The target is a Ni/Fe hydrogenase from Phaeodactylibacter; the binder is a 94-residue minibinder.

Target sequence: MNPLESKPANELLLIAIGNDARQDDGLGWAFGQAMEASNDFQGEVVYRYQLQVEDALLITGYRTVLFVDACREELPMGFAFTPLQADADFGFTTHQLSPATVLALSKQLYGAAPQAFLLKISGTAWALERGFSKAGAHNLASALNEAEAFQVAKE

Starting binder, the first current lead: MKSPLEKFKEKVKETVEPFLSEEGPRSAEEELKPVHVLIKLLKEAGEEGEFSKEEYKELIKELEEFRSKINPDLPAVKGLNVLIKIAKKAKKAQ

In silico complex, binder last:
């Protein structure tokens, strides 16, 4: 008898951030959708327009969290995949919560936080319409090609 | 008629009073969910310039007093520590 292949419950959470009604601001969501469709991806995916304080509780349920968002910065490879450190000062001087602030809230409220990473995907078009720029679509594809490395490197 | 500070302090009191009970928390989630609301409200107050430096000093004093009454092993202490840190940062920005 082969029981259903057990995958690690609460192993990996992917939080896709963005707004697919604003061209390349949807790149994080598209990354999440592609990972969710992949047979090789064993994590859970949630979608956000912006992070909320409640996400500090959500992420406590996972060993690893990956935040994925588009950015306006032109990155050398079209994307950057980096470890994420908590922002001990919370960064409350902005209207939106950053991933680093959510991680800090998780640590300080719940005593623990997952291992965390930030994936930024470079975009070039931000109008209120659907559809990625050619550069954005290319950078998304590049980031997806590297996603296999993230899955292997998490431990 | 109550000032914005007095309204916020009443919300803090209502949120914190269950933490004073020995029967209190069921889980960290249950204990800290109301604190999420306070964090959101305090963040908004800071962004809007709602409170003066003196009002933040009063709020911090009250939060520290509530903390001193709570079993330090309870998740609620962590919630109060976060609120105090946010209030101190907002006071400094005045």
């Amino acid at each position: 008898m082969n029981p259903l292949e057990s995958k690690p419950a609460n192993e990996l959470l992917l939080i896709a951030i963005g707004n697919d009604a604003r061209q390349d601001d949807g790149l994080g969501w598209a990354f999440g959708q592609a990972m969710e469709a992949s047979n090789d991806f064993q994590g859970e995916v949630v979608y956000r327009y912006q992070l909320q304080v409640e996400d500090a509780l959500l992420i406590t349920g996972y060993r690893t969290v990956l935040f994925v968002d588009a950015c306006r910065e032109e990155l050398p490879m079209g994307f950057a995949f980096t470890p994420l450190q908590a922002d001990a000062d919370f960064g409350f001087t902005t209207h939106q919560l950053s991933p680093a602030t959510v991680l800090a809230l998780s640590k300080q409220l719940y005593g623990a936080a997952p291992q965390a990473f930030l994936l930024k995907i470079s975009g070039t078009a931000w109008a209120l319409e659907r559809g990625f720029s050619k550069a954005g679509a290319h950078n998304l594809a590049s980031a997806l090609n590297e996603a296999e490395a993230f899955q292997v490197a998490k431990e | 008629m109550k000032s914005p500070l007095e309204k916020f302090k009443e919300k803090v009191k209502e949120t914190v009073e269950p933490f004073l009970s020995e029967e209190g928390p069921r889980s960290a989630e249950e204990e800290l969910k109301p604190v999420h609301v306070l964090i959101k409200l305090l963040k908004e107050a800071g962004e809007e310039g709602e409170f003066s430096k003196e009002e933040y000093k009063e709020l911090i004093k009250e939060l520290e007093e509530f903390r001193s009454k709570i079993n330090p092993d309870l998740p609620a202490v962590k919630g109060l520590n976060v609120l105090i840190k946010i209030a101190k940062k907002a006071k400094k920005a005045q």

No binding was measured for this document: every structure and every effect described here is a prediction.

### A28F

The first mutation replaced Ala28, on helix 2 of the binder, with Phe. The mutant ranked far lower than the starting design, which remained the current lead. Ala28 had rested its small methyl group against the target's helical Tyr110. With Phe there, the model could no longer place the binder on the target with confidence, so there were no new contacts to compare. A likely reason is size: a large ring had to fit where a methyl group had been.

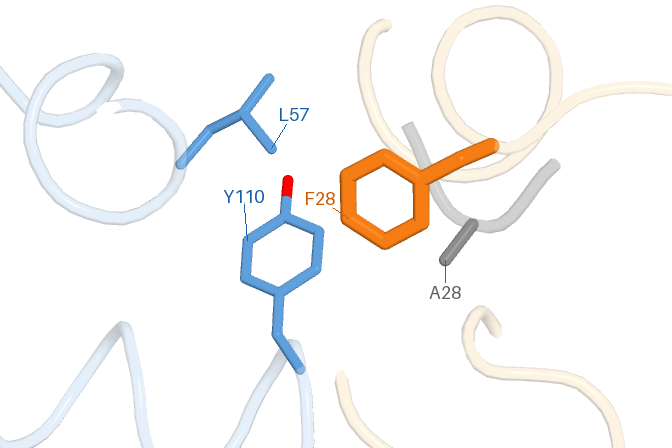
A28F laid onto the earlier design's pose, near target residues Leu57 and Tyr110, with the old side chain in gray, the new one in orange and the target in blue. The close-ups each come from a single predicted structure, whose polar contacts are dashed; the text follows the consensus of the predictions, so the two can differ.

### K78V

Lys78 sits on helix 4 of the binder, and here it became Val. Computed binding went down sharply, and the mutation was dropped. In the current lead, Lys78 lay against Leu109 on a target helix, a contact that the carbon-rich part of a lysine chain can make. The Val78 mutant had no reliable predicted pose. Val is shorter and uncharged, and losing the long, charged chain may have been costly.

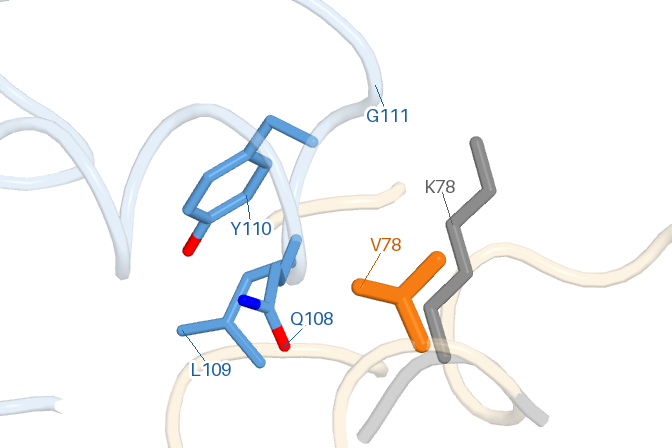
K78V laid onto the earlier design's pose, near target residues Gln108, Leu109, Tyr110 and Gly111.

### E47R

This mutation, on helix 2, swapped the acidic Glu47 for the basic Arg. Predicted binding was far weaker, so the starting design stayed in front. Glu47 had made a hydrogen bond to the target's loop residue His95 and also lay against it. Once Arg was in place, the predicted complex was too uncertain to show what replaced those contacts. The reversal of charge beside His95 is a plausible cause.

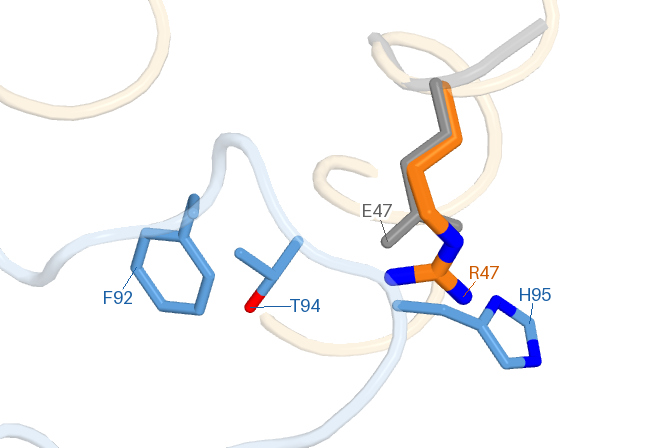
E47R laid onto the earlier design's pose, near target residues Phe92, Thr94 and His95.

### K43L

Lys43, also on helix 2, was changed to Leu. The mutant ranked higher and became the current lead. Lys43 had lain against the target loop residues Phe92 and Leu97, and its side chain had hydrogen-bonded to the backbone of Thr94. Leu43 gave up that bond and touched Gly91, Phe92 and Leu97 only lightly. Elsewhere, the binder's Lys33 now met target Leu57, Glu47 met Thr93, and Ile86 met Phe90. The gain probably reflects a nonpolar side chain suiting nonpolar neighbors, though the light contacts at position 43 don't fully account for it.

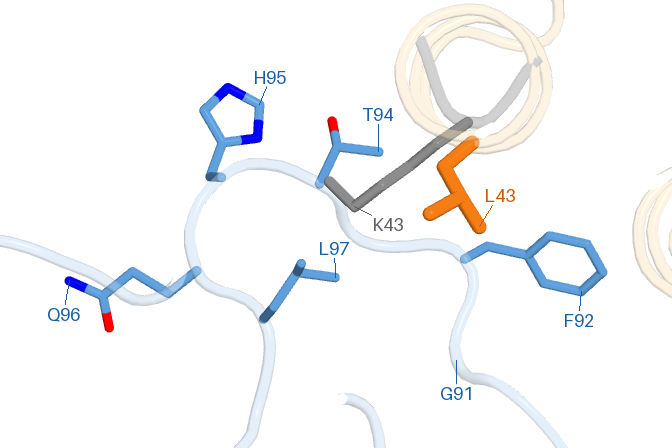
K43L, with target residues Gly91, Phe92, Thr94, His95, Gln96 and Leu97.

### V82S

On helix 4, Val82 became Ser. This mutation was predicted to destabilize the complex severely, and the Leu43 design remained the current lead. Val82 had pressed against Gln108 and Leu109 on a target helix. The Ser82 mutant gave no trustworthy pose. Ser is smaller and carries a polar hydroxyl, so it probably made a poor substitute for Val beside Leu109.

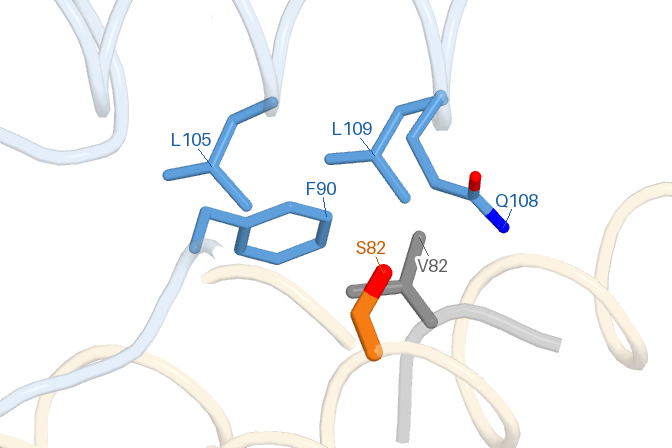
V82S, with target residues Phe90, Leu105, Gln108 and Leu109.

### I39V

Ile39 faces the target from helix 2; the mutation to Val trimmed it by one carbon. The mutant ranked lower, and Ile39 was kept. Ile39 had reached both Val53 and Leu109, which lie on separate target helices. Val39 still met Val53 but lost Leu109. The shorter side chain probably left part of this nonpolar contact unfilled.

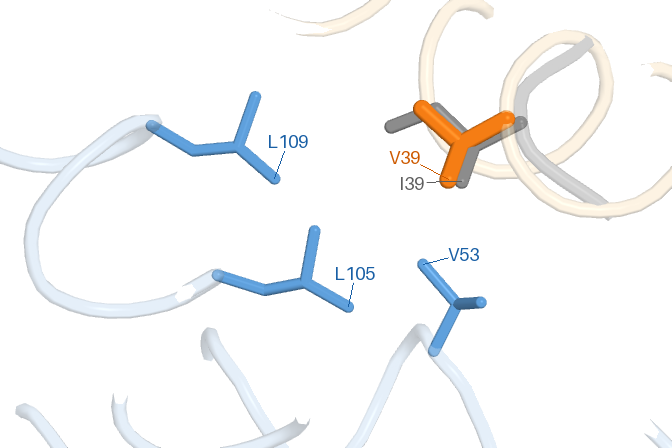
I39V, with target residues Val53, Leu105 and Leu109.

### G79A

Gly79, on helix 4, gained a methyl group by becoming Ala. Predicted binding was weaker, and the mutation was not carried forward. The local contact hardly differed: both residues only grazed target Leu109. Farther away, the binder's Glu47 lost its contact with Thr93, and its Lys89 lost its contact with target Asp89. Those losses fit the lower rank, but the contacts don't show why one methyl group would cause them.

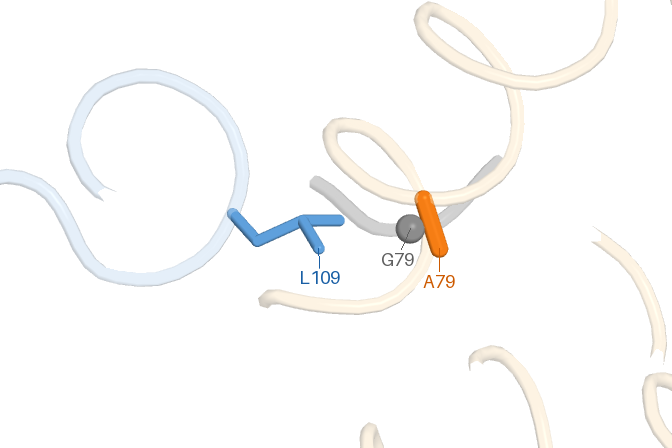
G79A, with target residue Leu109.

### L32W

Here Leu32, in the middle of helix 2, became Trp. The mutant ranked lower than the current lead, which was left unchanged. Leu32 had lain against the target's Leu109 and Tyr110, and Trp32 met the same two residues. Contacts made by the binder's Lys33, Glu47 and Lys89 with target Leu57, Thr93 and Asp89, respectively, disappeared. The much larger Trp may have shifted the binder slightly, keeping its own contacts at the expense of others.

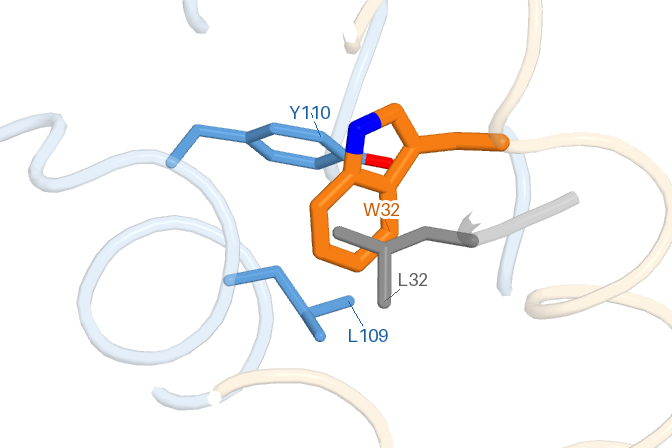
L32W, with target residues Leu109 and Tyr110.

### K78I

Position 78 was tested again, this time with Ile in place of Lys. The modelled interaction became far weaker, and Lys78 stayed. As before, the contact with target Leu109 could not be followed, because the mutant's pose was not dependable. Ile is larger than Val but equally uncharged, so extra nonpolar bulk did not make up for losing the lysine.

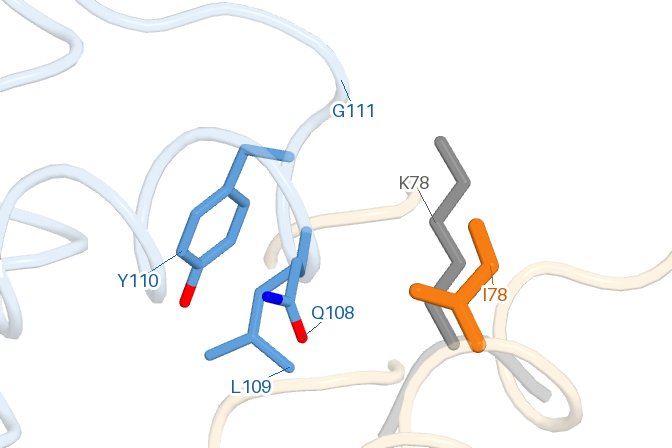
K78I, with target residues Gln108, Leu109, Tyr110 and Gly111.

### L43M

The next mutation returned to position 43 and changed the newer Leu to Met. Computed binding went up, and Met43 entered the current lead. Leu43 had made only light contact with Gly91, Phe92 and Leu97. Met43 settled firmly against Phe90, Phe92 and Leu97. Met's long, flexible, nonpolar side chain probably suits this cluster of target loop residues better than the more compact Leu.

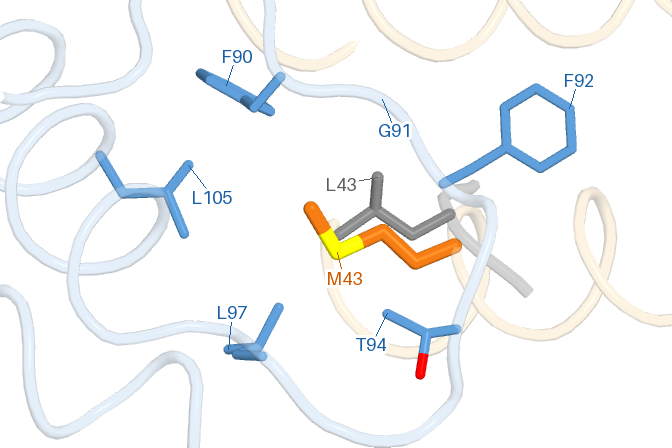
L43M, with target residues Phe90, Gly91, Phe92, Thr94, Leu97 and Leu105.

### E48Y

Glu48, on helix 2, was replaced by Tyr. The mutant ranked about level with the current lead, so the mutation was not adopted. Neither Glu48 nor Tyr48 held a lasting contact with the target, which fits the small effect. Elsewhere, the binder's Lys40 gained contact with Val53 and a salt bridge to Glu54, while its Lys89 lost a hydrogen bond to the backbone of target Asp89. These changes may have roughly offset each other.

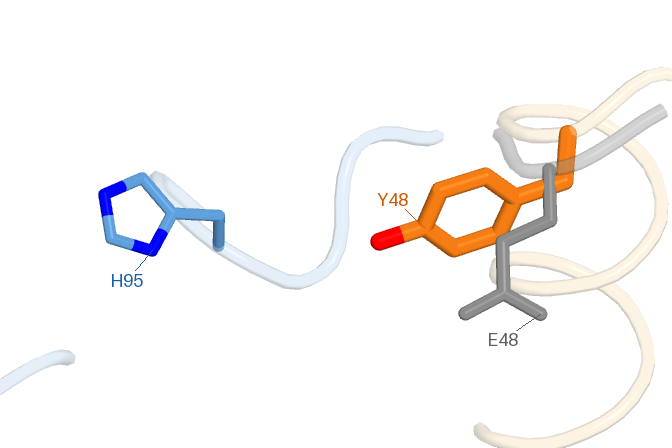
E48Y, with target residue His95.

### K89L

Near the end of helix 4, Lys89 became Leu. This mutation was predicted to stabilize the complex, and the mutant became the current lead. Lys89 had formed a salt bridge with target Asp89, hydrogen-bonded to that residue's backbone, and lain against Phe90 and Phe92. Leu89 gave up both polar interactions but still touched Asp89 and Phe92. Nearby, Met43 gained Leu105 and lost Phe92, Val82 gained Phe90, and Glu47 lost Thr93. Nonpolar contact in this aromatic region may have outweighed the lost salt bridge.

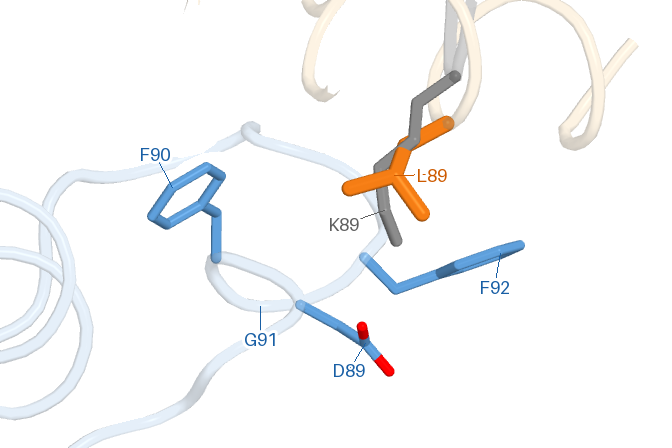
K89L, with target residues Asp89, Phe90, Gly91 and Phe92.

### I39L

Position 39 came up again, with Ile changed to Leu. The mutant ranked far lower, and Ile39 remained. Leu39 kept Val53 but lost Leu109, as Val39 had. The binder's Lys40 gained contact with Val53 and a salt bridge to Glu54, yet Ala28 lost Tyr110, while Lys33 and His36 both lost Leu57. Leu and Ile are equally nonpolar and contain the same number of carbons, so the difference probably lies in side-chain shape.

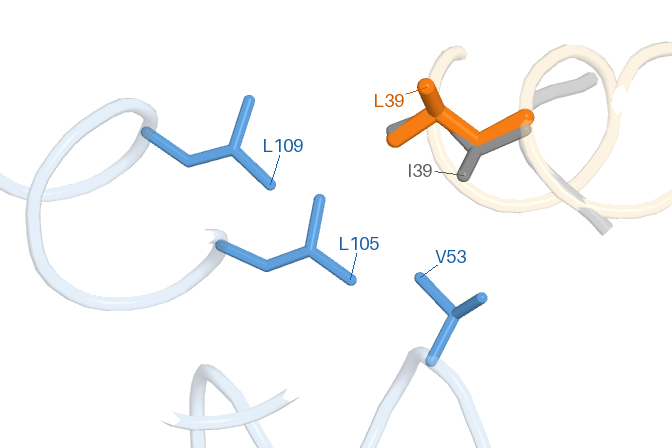
I39L, with target residues Val53, Leu105 and Leu109.

### V82K

Val82 was next changed to Lys. Predicted binding was much weaker, and Val82 was retained. In the current lead it touched Phe90, Gln108 and Leu109. The Lys82 mutant could not be docked with any certainty. A charged side chain probably fits poorly against Phe90 and Leu109, which agrees with the result for the polar Ser82.

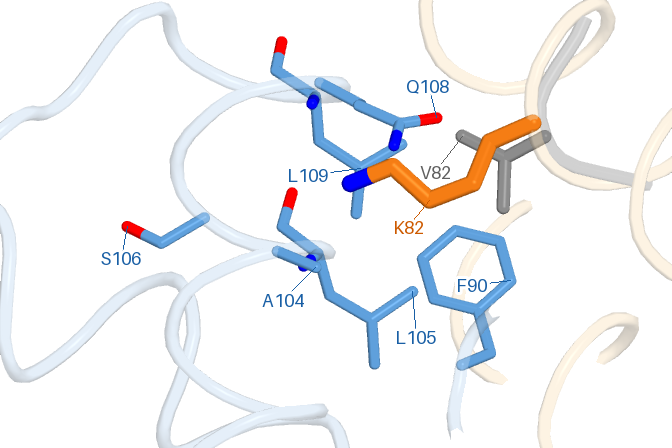
V82K laid onto the earlier design's pose, near target residues Phe90, Ala104, Leu105, Ser106, Gln108 and Leu109.

### I86Y

Ile86, on helix 4, became Tyr. The mutant ranked far below the current lead and was set aside. Ile86 had met Phe90; Tyr86 met both Phe90 and Phe92, so the local contacts alone would not suggest a loss. Across the interface, however, Lys33 and His36 lost target Leu57. The bulkier Tyr may have disturbed the fit between the helices and the target.

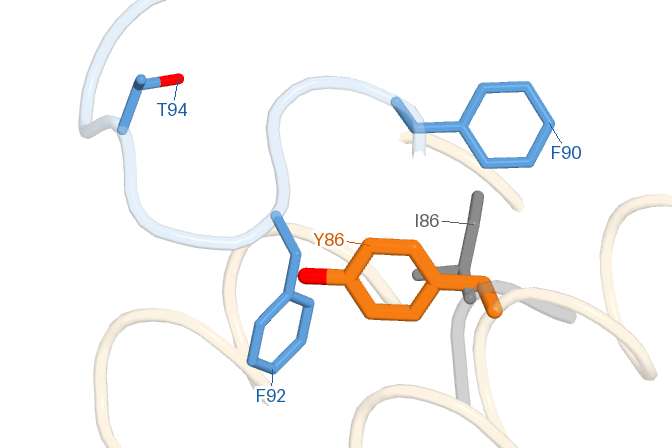
I86Y, with target residues Phe90, Phe92 and Thr94.

### The final design

The best design was the K43M/K89L mutant of the starting binder. It ranked far higher than the start, with a confidently predicted interface.

Final binder: MKSPLEKFKEKVKETVEPFLSEEGPRSAEEELKPVHVLIKLLMEAGEEGEFSKEEYKELIKELEEFRSKINPDLPAVKGLNVLIKIAKLAKKAQ

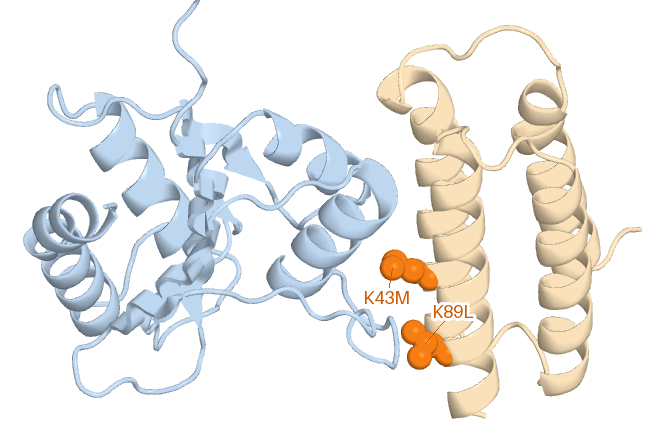
The whole final complex, with the target in pale blue, the binder in pale orange and the side chains that differ from the start shown as orange spheres.

### What this target wants from a binder

The predictions favor two binder helices that cover a largely nonpolar surface. On helix 2, Ala28 should stay small beside Tyr110, since Phe fared badly. Leu32 did better than Trp, and Ile39 better than Val or Leu. Position 43 favored a nonpolar side chain near Phe90 and Leu97, with Met ahead of Leu and Leu ahead of Lys. Glu47 suited His95 far better than Arg did, while position 48 mattered little.

On helix 4, Lys78 was worth keeping against Leu109, as Val and Ile both failed there. Val82 should remain nonpolar, because Ser and Lys were both poor. Gly79 and Ile86 outranked Ala and Tyr, respectively, for reasons the contacts only partly show. At position 89, Leu was favored over Lys despite the lost salt bridge with Asp89. The broad advice is to place well-fitted nonpolar side chains against the Phe90 and Phe92 loop, and to avoid added bulk or polarity where the fit is already close.